# Mutating a minibinder against the pG1 domain of Rho GTPase-activating protein 5

The target is the pG1 pseudoGTPase domain of human Rho GTPase-activating protein 5: STNIDKVNLFILGKDGLAQELANEIRTQSTDDEYALDGKIYELDLRPVDAKSPYFLSQLWTAAFKPHGCFCVFNSIESLSFIGEFIGKIRTEASQIRKDKYMANLPFTLILANQRDSISKNLPILRHQGQQLANKLQCPFVDVPAGTYPRKFNETQIKQALRGVLESVKHNLDV

The starting design is a 64-residue minibinder: RTPEEKLARFVRFVLSFFPDASEEWLKESGRGIAKDNPDEFGSLDLDTIDAIVLRVLREVRESR

Computed backbone of the complex, before any changes:
Amino acid sequence: STNIDKVNLFILGKDGLAQELANEIRTQSTDDEYALDGKIYELDLRPVDAKSPYFLSQLWTAAFKPHGCFCVFNSIESLSFIGEFIGKIRTEASQIRKDKYMANLPFTLILANQRDSISKNLPILRHQGQQLANKLQCPFVDVPAGTYPRKFNETQIKQALRGVLESVKHNLDV
Amino acid sequence: RTPEEKLARFVRFVLSFFPDASEEWLKESGRGIAKDNPDEFGSLDLDTIDAIVLRVLREVRESR
């Protein structure tokens, strides 16, 4: 096709983490075009903080229909919130919006394993993150810090994007 | 469903994630969905939106 695939990605996190991830992905892009594995995608990234009163309204807006959602965490609390969020979206989305798209929205759990977030809880957090991802049948990506000044390892970001873009492409072809 | 009923359902859904949300925070959430979805909620003025938010908040908290 002569068309560049446009992909709308919702990014959810706490304490500015979603915006940080979105910024990193944009750094790897040129004019919102992201090249991966020989293809070019137009990424429309919408990072939203879980503490924002606009969190749910931005997810449900008619003007932005997400093709996939990254859920970024760096604490047990944020992981627990993500589990509750995904569970409720999958069971309650049709009660608010009359389309089944939200019930099948692809999610990817991302552990933001950055240098300034290193803690004694990291092995437990990684394990619980993987367990939740398995339970929810979602991909899990552990993203450590990148080489200064990058906050996120570029290879693991590409892995996370590869997973969601392949999932979105499969759904679009159907 | 009417726009009012749809907004009330949305507010209940928000409260399920944020049961201790303040009145002002919840009003901002209700105003946000109306602003972002004018096709569904454009007939509602701000006073009506706020009234629905407060009614739902009261109902949820009285049932806890």

The site centers on a hydrophobic patch formed by target residues L56, W60, F81, F85 and I89, bordered by K88 and E92. To one side lie the target's A50–P53 loop and Y54, and to the other a helix end bearing Q95 and I96. The binder's first helix lays F10, F13, V14 and F17 across the patch, while its second helix runs past target P53, Y54 and S57.

Every structure and binding outcome here is a computational prediction, not a measurement. Each mutant is compared with the parent sequence, meaning the best design so far, and all mutations are in the binder.

## The central patch and the helices around it

The F13Y mutant is predicted to show weaker binding than the parent sequence. Binder F13 sits among target L56, W60, K88, I89, E92 and I96, whereas the mutant cannot be placed reliably on the target. Tyrosine adds only a hydroxyl, so a reasonable inference is that this largely nonpolar pocket lacks either room or a hydrogen-bond partner for it. F13 stays.

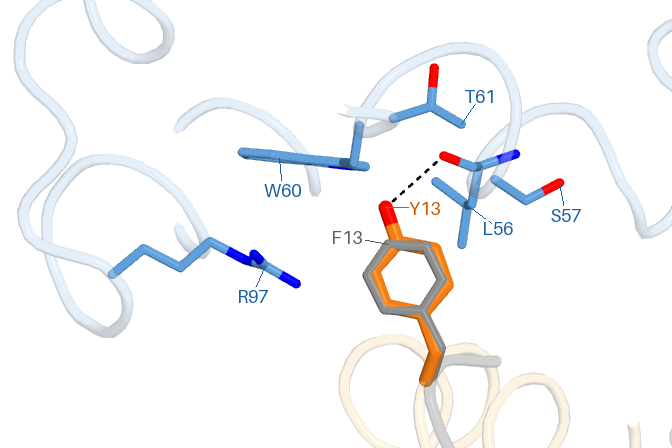
F13Y, with the old binder laid onto the new pose, showing the old side chain in gray, the new one in orange and target L56, S57, W60, T61 and R97 in blue. Dashes in these pictures mark polar contacts in a single prediction; some don't hold up in repeat predictions, and the text doesn't count them.

It would seem that R9A/E28V/G32P leaves predicted affinity lower. In the parent sequence, R9 hydrogen-bonds to the backbone of target Q95, E28 rests on target P53 and Y54, and G32 grazes the surface. The mutant has no dependable pose. Proline may disrupt the second helix, but its effect cannot be separated from the others, and all three mutations are dropped.

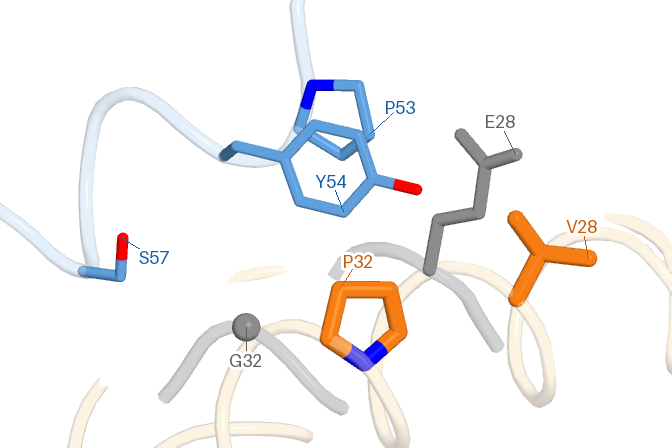
E28V and G32P beside target P53, Y54 and S57.

The W25M/E28M/I33Y mutant is judged about equivalent to the parent sequence in predicted binding. All three positions lie on the second helix, where W25 hydrogen-bonds to the backbone of target K51, E28 meets target P53 and Y54, and I33 meets target S57. The mutant's placement is uncertain, so contacts cannot explain the tie. The parent sequence is kept.

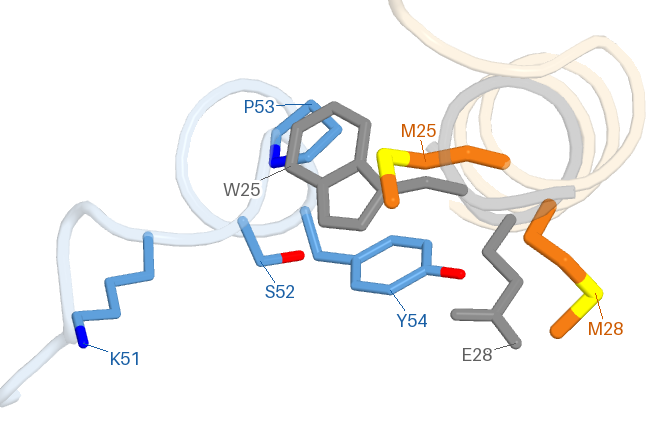
W25M and E28M beside target K51, S52, P53 and Y54.

Of the parent sequence and the R9V mutant, neither is predicted to be the better binder. Valine cannot make arginine's hydrogen bond to the backbone of target Q95, but it leans on that residue, and binder R1 takes up the bond. Elsewhere, small gains in packing accompany losses at target A50 and K51. These changes may cancel, and R9 stays.

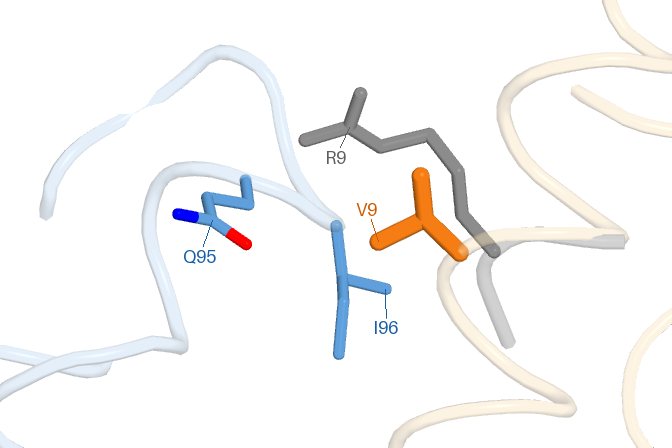
R9V beside target Q95 and I96.

## The target loop around P53

As a result of G32N, predicted affinity increases. Glycine at this second-helix position hardly reaches the target, whereas asparagine hydrogen-bonds to the backbone of target P53 and lies against Y54. Farther away, binder R9 trades its bond to target Q95 for a salt bridge with E92. The side chain probably fills a gap, and replacing a flexible glycine may also steady the helix. G32N joins the parent sequence.

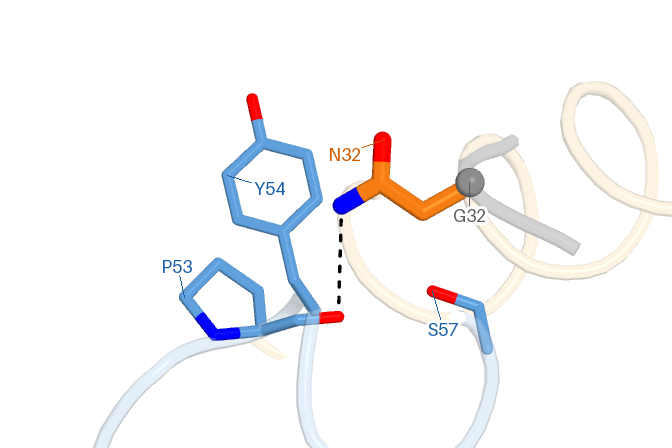
G32N beside target P53, Y54 and S57.

The F18H/W25E/E28K mutant is expected to show stronger binding than the parent sequence. Binder F18, in the loop after the first helix, touches target A50, F55 and F81. Histidine instead hydrogen-bonds to the backbone of target A50 and S52 while fitting against K51, S52, P53 and F55. On the second helix, E25 gives up tryptophan's bond to target K51 and rests on P53 and Y54, and K28 also meets target Y54.

A ring with polar nitrogens plausibly suits this loop's exposed backbone better than phenylalanine does. The gain belongs to the set, however, and comes despite the loss of binder N32's hydrogen bond. All three mutations are carried forward.

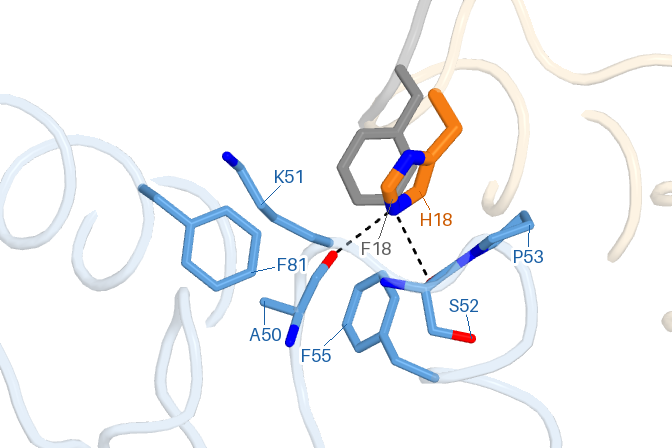
F18H among target A50, K51, S52, P53, F55 and F81.

## The Q95–K98 edge and the neighboring pocket

It would seem that R1E/I33L/E40D leaves predicted affinity far lower. Binder R1 hydrogen-bonds to target Q95, and binder E40, in a loop, engages target R97 and K98. Neither replacement keeps a steady contact. Binder residue 33 shifts from target W60 to S57, and binder R9 comes close to the like-charged target R97. A loosened grip on this edge may explain the drop, and the set is discarded.

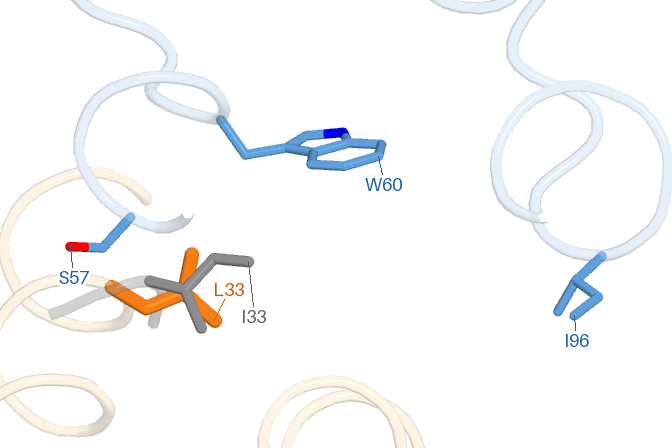
I33L with target S57, W60 and I96.

Set against the parent sequence, K6D/F13M/S29H is judged far worse in predicted binding. It alters binder K6, which lies on target I96, along with F13 in the central pocket and S29, which skims target P53, Y54 and S57. No trustworthy pose emerges. Aspartate may be too short at position 6, methionine too flexible at 13, or histidine too bulky at 29. None is kept.

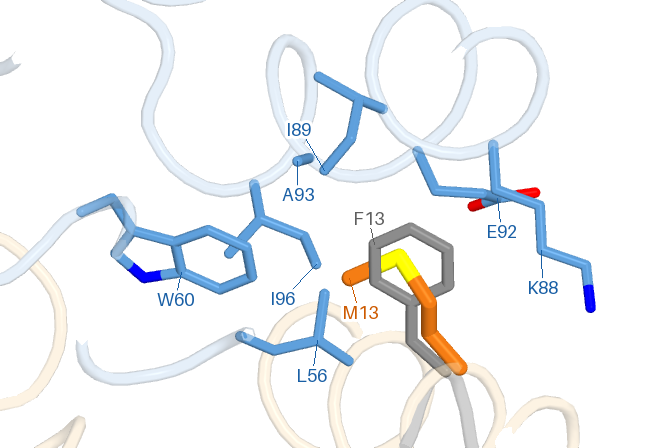
F13M among target L56, W60, K88, I89, E92 and I96.

Of the parent sequence and the F13K/I33N/D36E mutant, the better predicted binder is the parent sequence, by a wide margin. Binder F13 and I33 both cover target W60, while binder D36 sits on target T61 and pairs backbone to backbone with A62. The mutant's position is unresolved, but putting charged and polar groups in place of two hydrophobic contacts is a likely cost. These mutations are dropped.

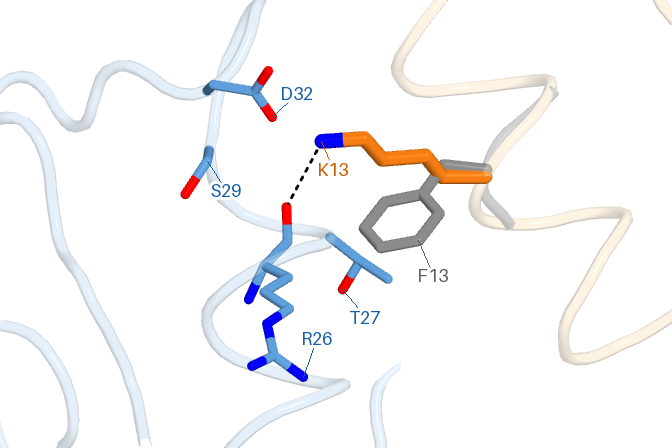
F13K, with the old binder laid onto the new pose, near target R26, T27, S29 and D32.

As a result of R1P/K6R/E40D, computed affinity increases. Binder P1 gives up the hydrogen bond to target Q95, but R6 keeps the contact with target I96 and adds a bond to the backbone of S94. Binder D40 retains the bond to the backbone of target K98 and forms a salt bridge with R97, a natural pairing for this basic stretch. E40D lacks these contacts in the R1E/I33L/E40D mutant, which is predicted to be much weaker, so its role seems to depend on context. All three mutations enter the parent sequence.

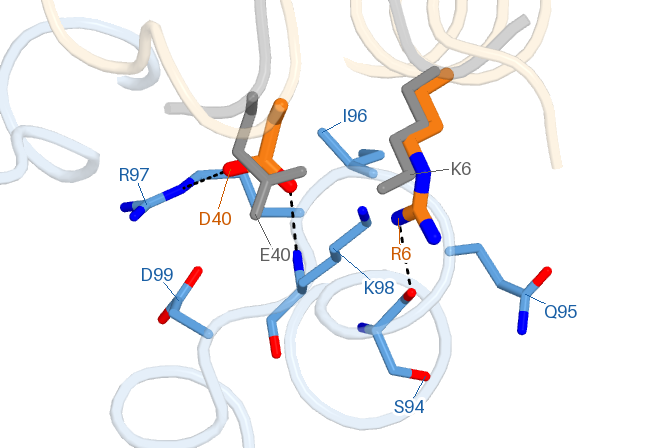
E40D and K6R beside target S94, Q95, I96, R97 and K98.

The R6S/F13Y/F41I mutant is expected to bind far more weakly than the parent sequence. Serine is probably too short to reach target S94 and I96 as R6 does, and binder F41 only brushes target I96 to begin with. With no reliable pose, the loss cannot be apportioned, although F13Y is already unfavorable alone. The parent sequence stands.

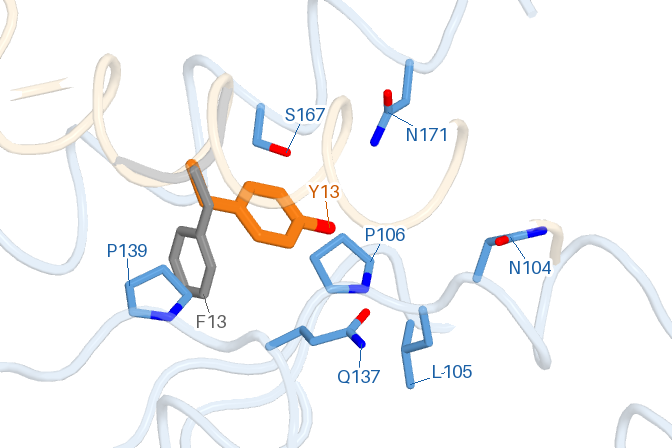
F13Y, with the old binder laid onto the new pose, near target N104, L105, P106, Q137 and P139.

## The surface from P53 to W60

It would seem that S29Q leaves modelled affinity far lower. Serine makes only glancing contact from the second helix, whereas glutamine hydrogen-bonds to the backbone of target P53 and meets Y54. Meanwhile, binder F13 loses target E92, and H18 no longer packs against target S52. The contacts do not readily explain so large a drop, though the longer side chain may wedge the surfaces apart. A new hydrogen bond is no guarantee of improvement, and S29 stays.

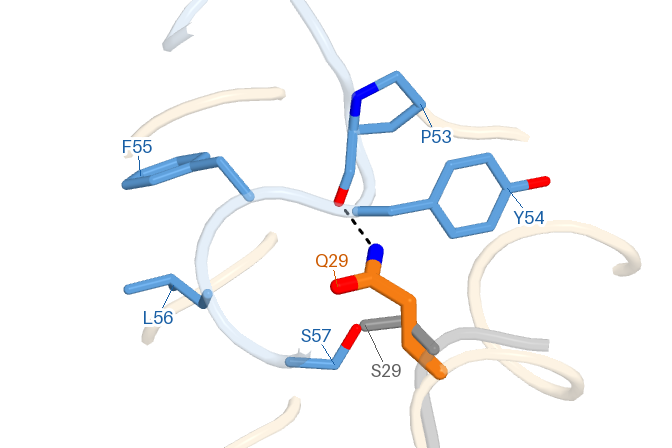
S29Q beside target P53, Y54, F55, L56 and S57.

Compared with the parent sequence, F13L/S29A/I33L is judged slightly better in predicted binding. Binder L13 keeps target L56, W60, K88 and E92 but no longer reaches I89 or I96, so the pocket evidently accepts a smaller, nonaromatic hydrophobe. Binder A29 remains in light contact and L33 stays on target W60. Binder F17 regains target L56, while R6 loses its bond to target S94. Alanine and leucine both favor helices, which may contribute to the small gain. The set is carried forward.

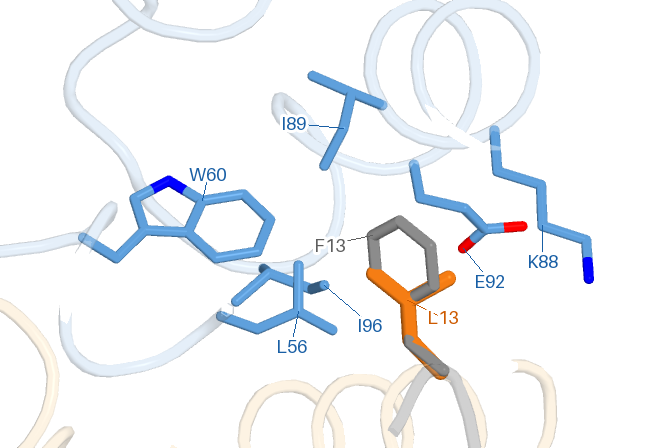
F13L among target L56, W60, K88, I89, E92 and I96.

## The flanks of the site

Between the parent sequence and the P1M mutant, the prediction favors neither. Both residues merely graze target Q95, suggesting that neither contributes much from the binder's N terminus. Binder L33 loses contact with target W60 at no evident cost. P1 is retained.

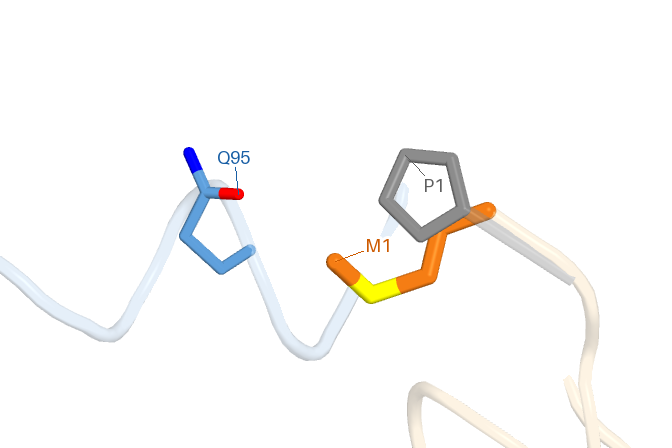
P1M beside target Q95.

As a result of R6I/E25L/D40E, predicted affinity decreases sharply. Binder R6 lies along target I96 and K98, whereas isoleucine scarcely reaches I96. Binder L25 keeps target P53 but loses Y54, and E40 keeps the salt bridge to target R97 but loses the packing there and the bond to K98. Binder R9 also loses its salt bridge to target E92. The damage appears spread across both flanks, and none of the mutations is kept.

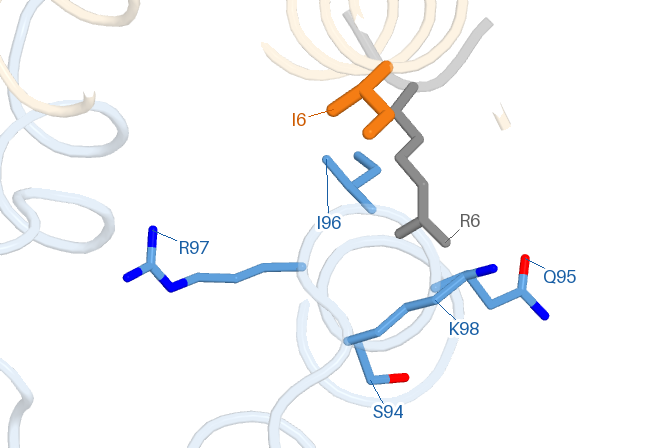
R6I beside target S94, Q95, I96, R97 and K98.

The N32M mutant is expected to show stronger binding than the parent sequence. By this stage binder N32 only brushes target S57, whereas methionine settles against both Y54 and S57. Its longer, nonpolar side chain probably suits the tyrosine ring, and it is also a better helix former. N32M is adopted.

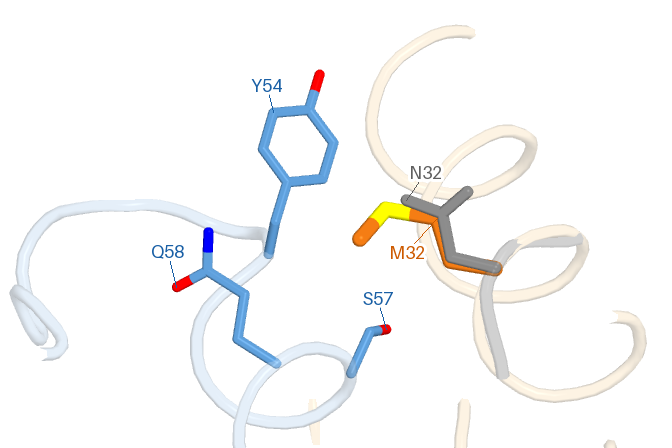
N32M beside target Y54, S57 and Q58.

## The whole interface

The best design carries R1P/K6R/F13L/F18H/W25E/E28K/S29A/G32M/I33L/E40D. Its interface is modelled with confidence, and it is predicted to bind far better than the starting design.

Its sequence is: PTPEERLARFVRLVLSFHPDASEEELKKAGRMLAKDNPDDFGSLDLDTIDAIVLRVLREVRESR

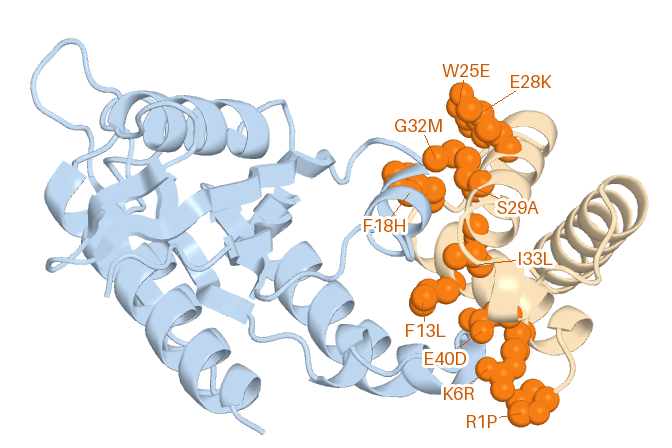
The final complex, with the target in pale blue, the binder in pale orange and side chains that differ from the start as orange spheres.

The predictions favor a hydrophobic face on the binder's first helix, with F10, L13, V14 and F17 together covering target L56, W60, F81 and F85. Binder position 13 accepts phenylalanine or leucine. Tyrosine is disfavored there, and methionine and lysine appear only in combinations predicted to be much weaker.

Beside target P53, the favored binder offers H18 to the loop backbone and sets E25, K28 and M32 against target Y54. Single mutations give the clearest guidance here. Binder position 32 benefits from a side chain that reaches target Y54, with methionine the best of those tried, while position 29 appears to need a small residue such as serine or alanine.

On the opposite flank, the predictions favor long binder arginines at 6 and 9 along target Q95 and I96, with R9 paired to target E92, and an aspartate at 40 facing target R97. This support comes mainly from combined mutations and modelled contacts, and valine is tolerated at 9 in the starting design. The changes to avoid are polar or charged groups at binder position 13, bulk at 29 and, less certainly, short side chains at 6 or proline within the second helix.